# Tuning an antibody Fv against a bacterial mRNA interferase

A histidine in a loop of this bacterial mRNA interferase is the landmark of the site, and both chains of the starting antibody gather around it.

Target: MVIQRGDVFWAELALATGSAPAGRRPVVVIQRDAINQSRFNSVVVVPLTSQIQHAHVSGNVLLHKNEANLPRPSVARATHVMVVDKSDLREKIGTLTRERLEEIVEAVCWVIGRGTITLPHELDTNEPWE

Starting Fv: VH: QVQLQESGPGLVKPSETLSLTCTVSGFSISGYPLHWVRQAPGKGLEWLGVIITEENTFYNTPFTSRLTISVDTSKNQFSLKLSSVTAADTAVYYCARYYFQALSHWGQGTLVTVSS VL: EIVLTQSPDFQSVTPKEKVTITCRASQSVELALHWYQQKPDQSPKLLIKHVYTLASGIPSRFSGSGSGTDFTLTINSLEAEDAATYYCQQDYTPPWTFGQGTKLEIK

The predicted pose of the binder on its target:
Amino acid sequence: MVIQRGDVFWAELALATGSAPAGRRPVVVIQRDAINQSRFNSVVVVPLTSQIQHAHVSGNVLLHKNEANLPRPSVARATHVMVVDKSDLREKIGTLTRERLEEIVEAVCWVIGRGTITLPHELDTNEPWE
Amino acid sequence: QVQLQESGPGLVKPSETLSLTCTVSGFSISGYPLHWVRQAPGKGLEWLGVIITEENTFYNTPFTSRLTISVDTSKNQFSLKLSSVTAADTAVYYCARYYFQALSHWGQGTLVTVSS
Amino acid sequence: EIVLTQSPDFQSVTPKEKVTITCRASQSVELALHWYQQKPDQSPKLLIKHVYTLASGIPSRFSGSGSGTDFTLTINSLEAEDAATYYCQQDYTPPWTFGQGTKLEIK
Repeated sequence: MVIQRGDVFWAELALATGSAPAGRRPVVVIQRDAINQSRFNSVVVVPLTSQIQHAHVSGNVLLHKNEANLPRPSVARATHVMVVDKSDLREKIGTLTRERLEEIVEAVCWVIGRGTITLPHELDTNEPWE
Repeated sequence: QVQLQESGPGLVKPSETLSLTCTVSGFSISGYPLHWVRQAPGKGLEWLGVIITEENTFYNTPFTSRLTISVDTSKNQFSLKLSSVTAADTAVYYCARYYFQALSHWGQGTLVTVSS
Repeated sequence: EIVLTQSPDFQSVTPKEKVTITCRASQSVELALHWYQQKPDQSPKLLIKHVYTLASGIPSRFSGSGSGTDFTLTINSLEAEDAATYYCQQDYTPPWTFGQGTKLEIK
């Protein structure tokens, strides 16, 4: 089974994940392909929900019906970014466009605090001279 | 190139319905939450509401009984209808797209004047 | 409903000065706070999203800080083209709300 960044899979989620829902749901692979192709058994994913009423709030990205072959409108919930085993990924549903994947990744970065800090570059754009 | 453009009558009589259309290009409206925002002359920005899908709309509290936001996917357009208007509804009306976690793209705005 | 209160309402400033605009939320919006610039007769333009992140194409003289209820937009070494009205906006909880605006004029 080939796993690539931006792929959408049906996943079987373990019951022991606390408040995370158990059972079958679509997930988006956001992990770098260098890691996907490695011997690591884990994959970083964002789960989807069909509960779309909150698609317009921070941390959510709306995906339309048939986007990446999704059978219904769905929301990627960046607040629920998680690690799954590669063996938990079942059949591939489709693949997101780069633009849509980037939206989800940015939402995850916001959730985890990345993007709240602009690290200094050598060009002095972030620090004024006295 | 992403563009949003508001259109509709610039003059509406009191008690009638204000009706505006936002025509978009460069993206499919079905993939993004779409907003209406207005600005009375000399005043600040006021959020009116959002459409997520044909069945999922949310309106700002003062407008819940008067406002309808709808989408026509075949024309790549979404619309605003505001009923029972008064002079207080005179404003520039903007449509906007929620993109990359913010209102990143805005129309040019269209002035609607409510007057006899 | 979350009320955003900006300060000051109006400020007249000299080019190259540092300018600070504040936004205070009536309850926590965590990091779901954005800043927009609106020049006369133009649409609003996204400057900063999620408190700190500059939108594409925005000069590095703009920066944001804060969290929760207290937020600041800073313009380091103001330029003449920065004359505009600035709005904070939250999308933490519907309804979305904007601050009342801060108008900057350049001497």

All structures and binding outcomes here are computed estimates, and none has been measured. H: and L: mark the antibody's heavy and light chains, and unprefixed residues belong to the target. Numbering is sequential along each chain.

The histidine is H56, initially surrounded by H:P33, H:V50, H:I52, H:F58, L:P94 and L:W96. The site also includes a helical stretch from E99 to W110, met by CDR-H1, CDR-H3 and the light chain. Each mutant is built on the best design so far, the template, and compared with it.

## 1. L:P94→S

The predicted outcome of L:P94→S is a gain in binding. The CDR-L3 proline rests against H56 and V57, whereas serine only grazes H56, and H:Y99 also loses its packing against E103. These losses don't explain the gain, though the loop may benefit from a freer backbone. This mutant becomes the template.

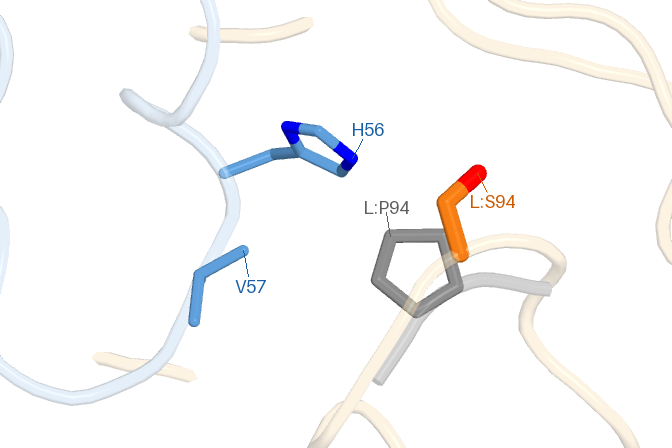
L:P94→S beside H56 and V57, with the old side chain gray, the new one orange and target residues blue. Dashes in these pictures mark polar contacts in a single prediction; the text goes by what most predictions agree on, which may be fewer bonds.

## 2. L:Y92→L

L:Y92→L likely disfavors complex formation. The tyrosine only brushes V57, yet the leucine mutant cannot be placed reliably on the target. The ring may help shape CDR-L3, and it stays.

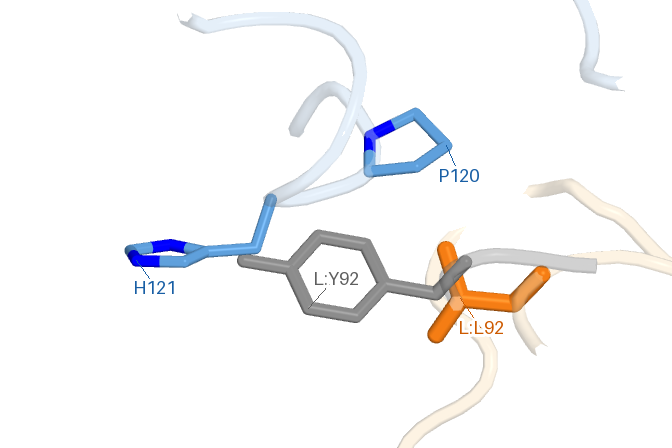
L:Y92→L, shown with target residues P120 and H121.

## 3. H:Y98→L

With H:Y98→L, the modelled complex seems about as tightly bound. Either side chain lies against H56, so leucine apparently covers this CDR-H3 packing role in the present template. Elsewhere, H:S30 picks up H64 while H:I52 lets go of Q53. The swap is not kept.

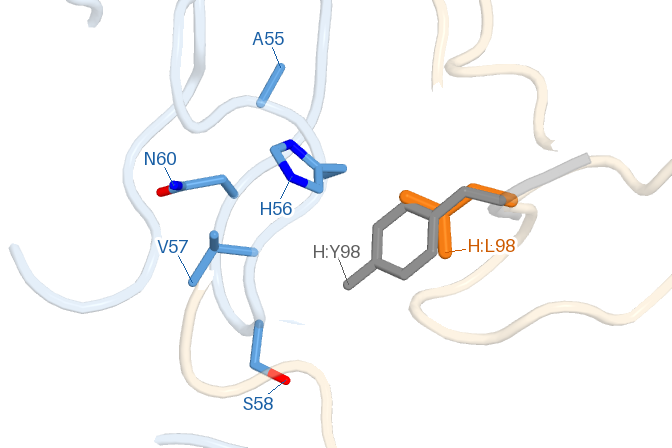
H:Y98→L beside A55, H56, V57, S58 and N60.

## 4. H:P33→V

Per the model, binding after H:P33→V moves sharply downward. This CDR-H1 proline nestles against A55, H56 and L62, and valine yields no trustworthy pose. Both are small and nonpolar, so the ring's shape or its restraint on the backbone probably matters. Proline stays.

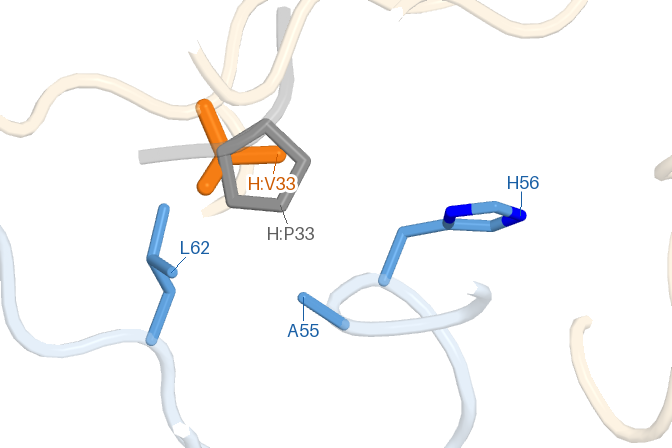
H:P33→V with A55, H56 and L62.

## 5. L:L31→G/L:D91→N

The L:L31→G/L:D91→N mutant is expected to bind more strongly than the template. In CDR-L1, leucine's packing against W110 gives way to a hydrogen bond from the glycine backbone. In CDR-L3, aspartate hydrogen-bonds to S58, while asparagine rests against S58, pairs with it backbone to backbone and bonds to the H56 main chain.

L:S94 also gains a hydrogen bond to H56, though H:I52 loses touch with that histidine. Better polar pairing may explain the gain, but neither swap can be credited alone. Both are kept.

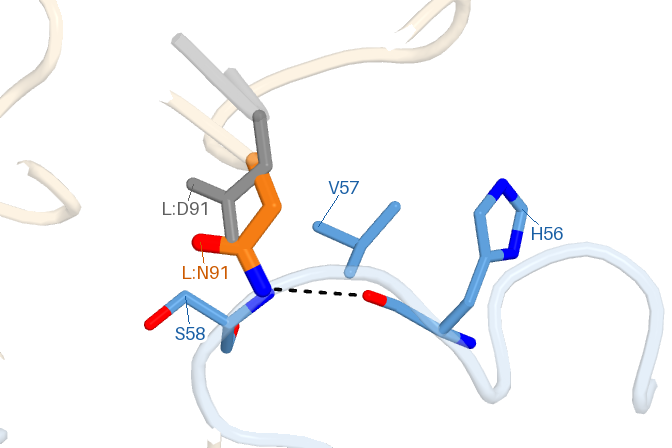
L:D91→N alongside H56, V57 and S58.

## 6. L:N91→P/L:W96→Y

The computed outcome of L:N91→P/L:W96→Y is a gain in binding. Proline retains the backbone pairing with S58 but drops asparagine's other contacts. Tyrosine, like tryptophan, leans on H56 and bonds to its backbone.

Nearby, H:F58 leaves H56, and H:Y98 gains hydrogen bonds to the V57 and N60 backbone. Perhaps the smaller ring and stiffer loop let the target settle against CDR-H3. Both swaps enter the template.

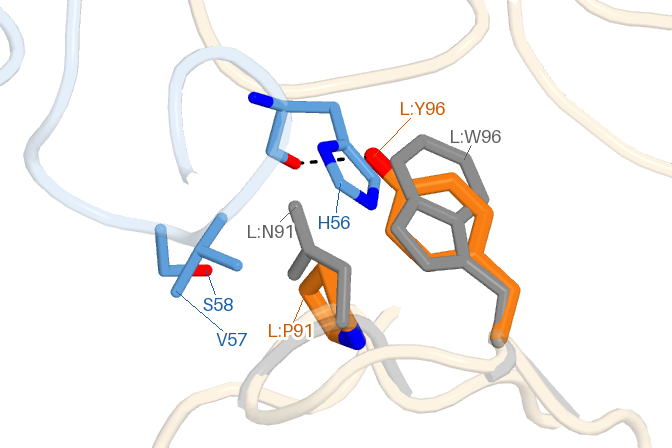
L:N91→P/L:W96→Y with H56, V57 and S58.

## 7. H:G31→P/H:Q101→N

H:G31→P/H:Q101→N likely disfavors complex formation. Proline preserves the backbone bond to R100 and adds contact with H64. Asparagine still meets A107, but trades glutamine's bonds to the G59 and N60 backbone for one to E106.

H:I52 also loses target I52, H:T53 loses P73, and H:Y98 loses its V57 bond. The shorter amide may fail to reach the loop, although the proline could share the blame. Neither swap is kept.

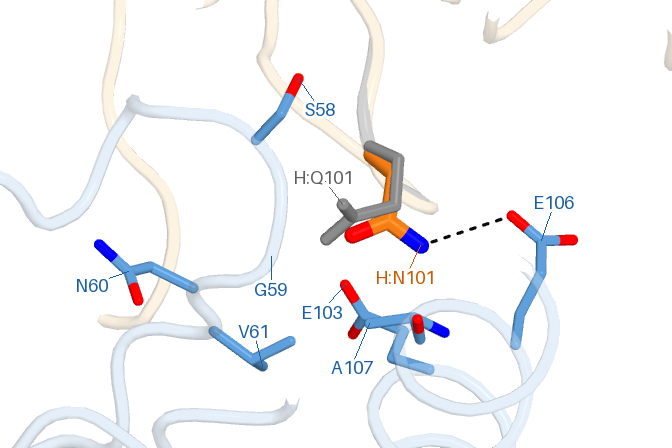
H:Q101→N among target residues including G59, N60, E106 and A107.

## 8. H:Y98→A/L:S94→Y

With H:Y98→A/L:S94→Y, the modelled complex seems far more loosely bound. In the template, H:Y98 touches H56 and bonds to the V57 and N60 backbone, while L:S94 bonds to H56. The mutant has no dependable pose. Alanine could leave a cavity, the new tyrosine could crowd H56, or both. The template stands.

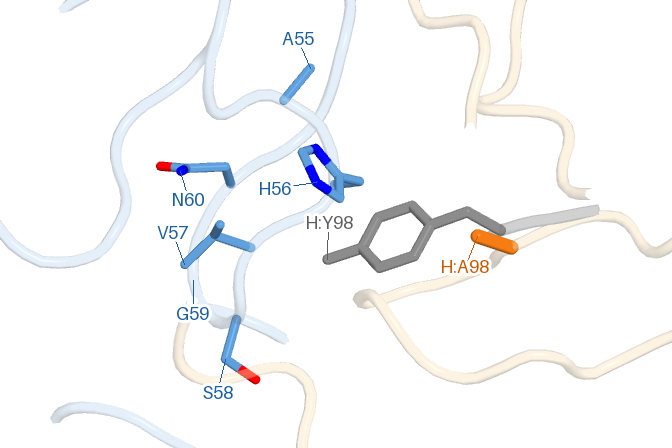
H:Y98→A laid onto the earlier design's pose, with target residues A55 through N60.

## 9. H:N56→T/H:F58→L

Per the model, binding after H:N56→T/H:F58→L moves upward. In CDR-H2, threonine takes over asparagine's contact with target I52. Phenylalanine sits against Q53, whereas leucine only skims Q53 and H56. The L:P91 backbone gains further hydrogen bonding to S58, which suggests a subtle reseating, since the local contacts explain little. Both swaps carry forward.

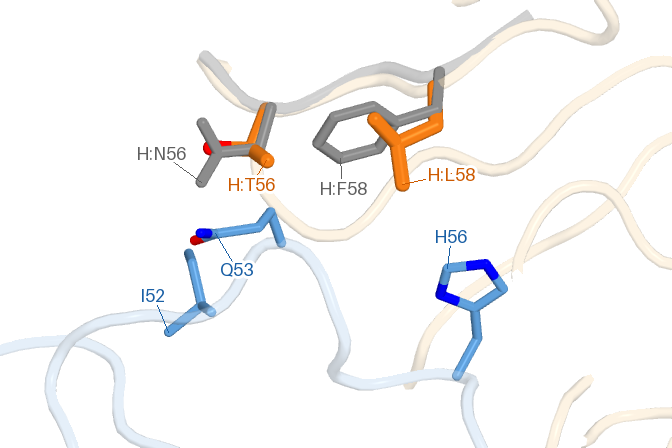
H:N56→T/H:F58→L beside target I52, Q53 and H56.

## 10. H:F100→Y/L:G31→F

The H:F100→Y/L:G31→F mutant is expected to bind much more weakly than the template. H:F100 lies across E102, E103 and E106, with its backbone bonded to E103, and the L:G31 backbone bonds to W110. No convincing pose emerges after the swaps. The added hydroxyl may fit poorly among the glutamates, or the new phenyl ring may obstruct the approach to W110. Both are dropped.

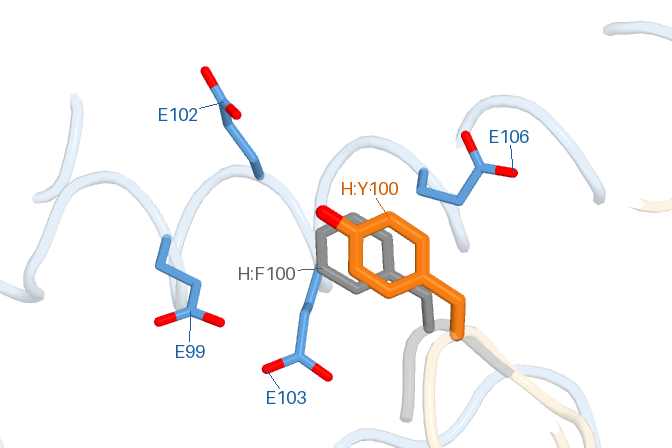
H:F100→Y with E99, E102, E103 and E106.

## 11. H:L58→I

The predicted outcome of H:L58→I is no real change in binding. Both isomers make only glancing contact with Q53 and H56, so branching seems unimportant here. A hydrogen bond appears between L:E30 and T118 without evident benefit. Leucine remains.

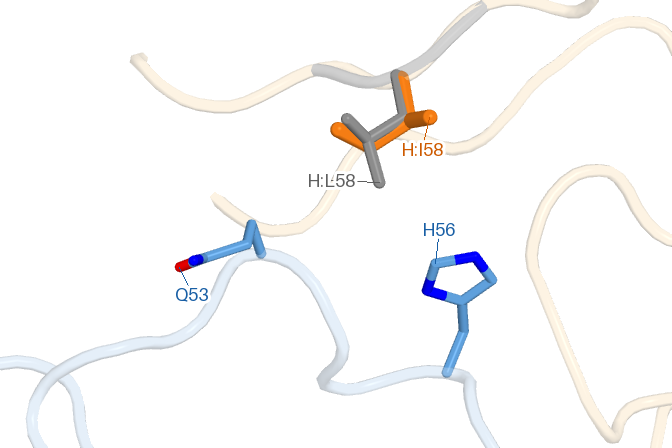
H:L58→I near Q53 and H56.

## 12. H:G31→Y/L:S28→Q

H:G31→Y/L:S28→Q likely leaves complex formation unaffected. Tyrosine keeps the backbone bond to R100 and reaches H64 and E67, while neither residue at L:28 holds a lasting target contact. Backbone bonds from L:G31 to W110 and from L:P91 to S58 are lost, possibly offsetting the added packing. The template is unchanged.

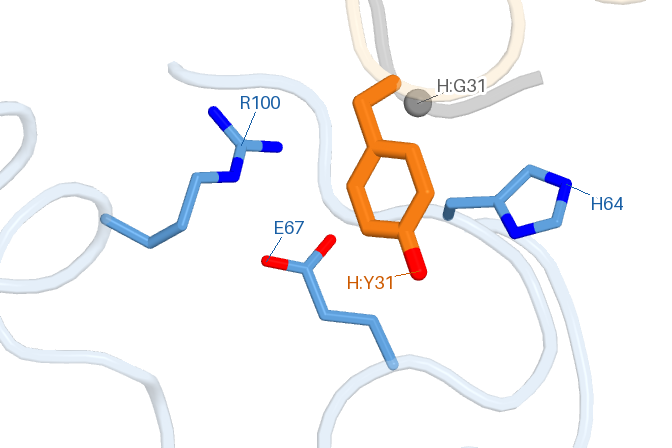
H:G31→Y with H64, E67 and R100.

## 13. H:S30→E/L:P95→L

With H:S30→E/L:P95→L, the modelled complex seems more tightly bound. Serine hardly reaches H64, but the longer glutamate settles against it. L:95 makes no consistent target contact before or after, yet neighboring L:S94 now bonds to H56 through its backbone instead of its side chain. Extra reach in CDR-H1, a relaxed CDR-L3, or both could be responsible. The pair is kept.

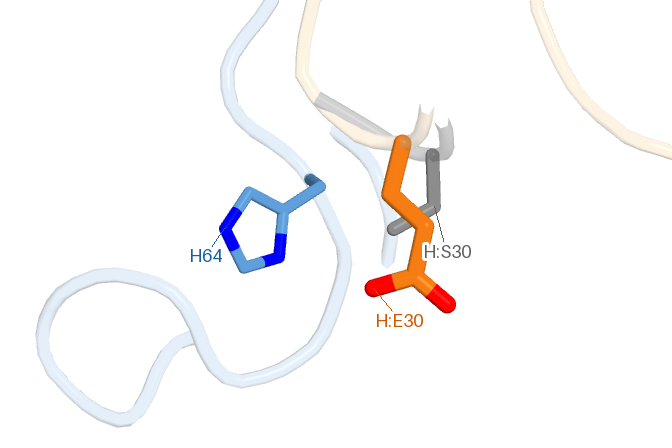
H:S30→E next to H64.

## 14. H:E30→Q/H:F100→N

Per the model, binding after H:E30→Q/H:F100→N moves downward. Glutamine maintains the H64 contact, but asparagine merely brushes E103 and E106, giving up phenylalanine's broad packing and the backbone bond to E103. H:Y99 stops packing against E99, although H:Y32 gains packing and a hydrogen bond with E103.

Losing the ring is the more plausible cause, since glutamates offer nonpolar stems as well as charged tips, but the swaps are not tested separately. Neither is retained.

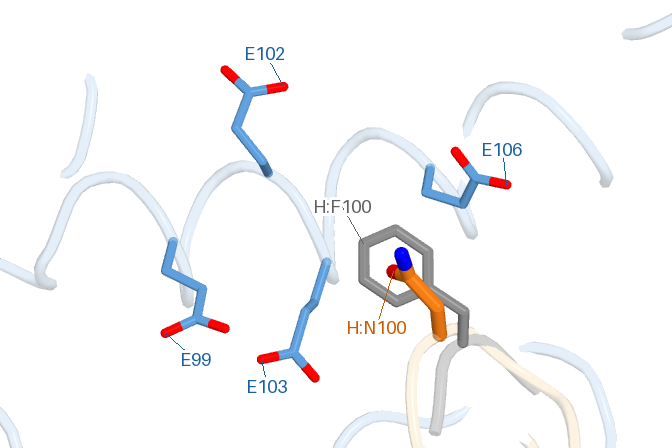
H:F100→N beside E99, E102, E103 and E106.

## 15. H:F100→P/L:Y96→R

The H:F100→P/L:Y96→R mutant is predicted to bind far more weakly than the template. Of phenylalanine's contacts, proline keeps only the packing against E103. Arginine reproduces tyrosine's contacts with H56 but brings a positive charge.

H:Y98 shifts its bonding from the V57 and N60 backbone to that of H56, and H:Y32 leaves R100. New contacts from H:T56 to Q53 and L:S94 to H54 apparently don't compensate. Either swap could contribute, and both are discarded.

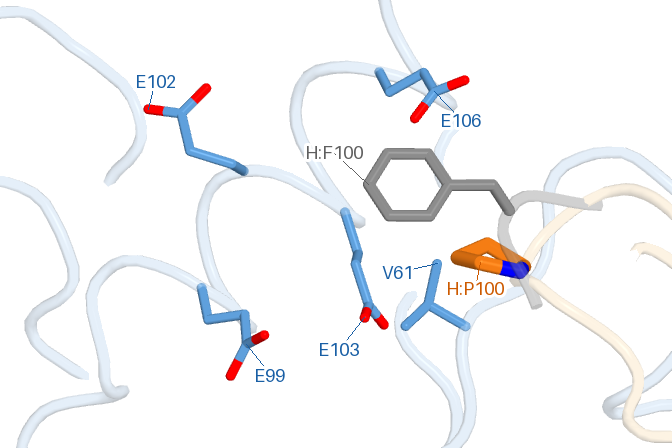
H:F100→P with V61, E99, E102, E103 and E106.

## The final design and what the target wants

The best design is mutant 13, predicted to bind far better than the start, with a confidently modelled interface. It carries H:S30→E/H:N56→T/H:F58→L and L:L31→G/L:D91→P/L:P94→S/L:P95→L/L:W96→Y.

Final Fv: VH: QVQLQESGPGLVKPSETLSLTCTVSGFSIEGYPLHWVRQAPGKGLEWLGVIITEETTLYNTPFTSRLTISVDTSKNQFSLKLSSVTAADTAVYYCARYYFQALSHWGQGTLVTVSS VL: EIVLTQSPDFQSVTPKEKVTITCRASQSVEGALHWYQQKPDQSPKLLIKHVYTLASGIPSRFSGSGSGTDFTLTINSLEAEDAATYYCQQPYTSLYTFGQGTKLEIK

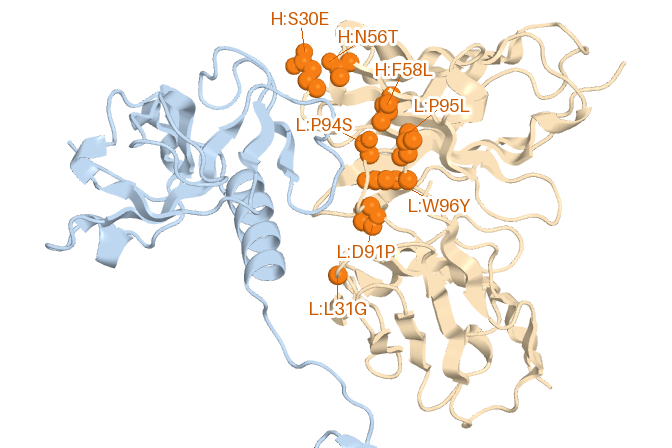
The whole final complex, with the target pale blue, the binder pale orange and side chains that differ from the start as orange spheres.

The predictions favor a binder that encloses H56 and hydrogen-bonds to the loop backbone from there to N60. H:P33, H:H35 and H:V50 supply close packing, H:Y98 and L:Y96 combine rings with hydrogen bonds, and H:Q101 offers a long amide. Compact L:P91 and L:S94 bond through their own backbones, while H:I52, H:T53 and H:T56 cover the patch around target I52.

Along the acidic helix, the models prefer aromatic packing from H:Y99 and H:F100, with L:K49 forming a salt bridge to E106 and L:H50 against W110. Glycine at L:31 and glutamate at H:30 belong to favorable pairs, though neither is tested alone.

The predictions argue against replacing H:P33 with valine or L:Y92 with leucine. On the less certain evidence of paired swaps, they also favor leaving H:F100 and H:Q101 alone, and avoiding alanine at H:98, arginine at L:96 and bulky rings at L:31 or L:94.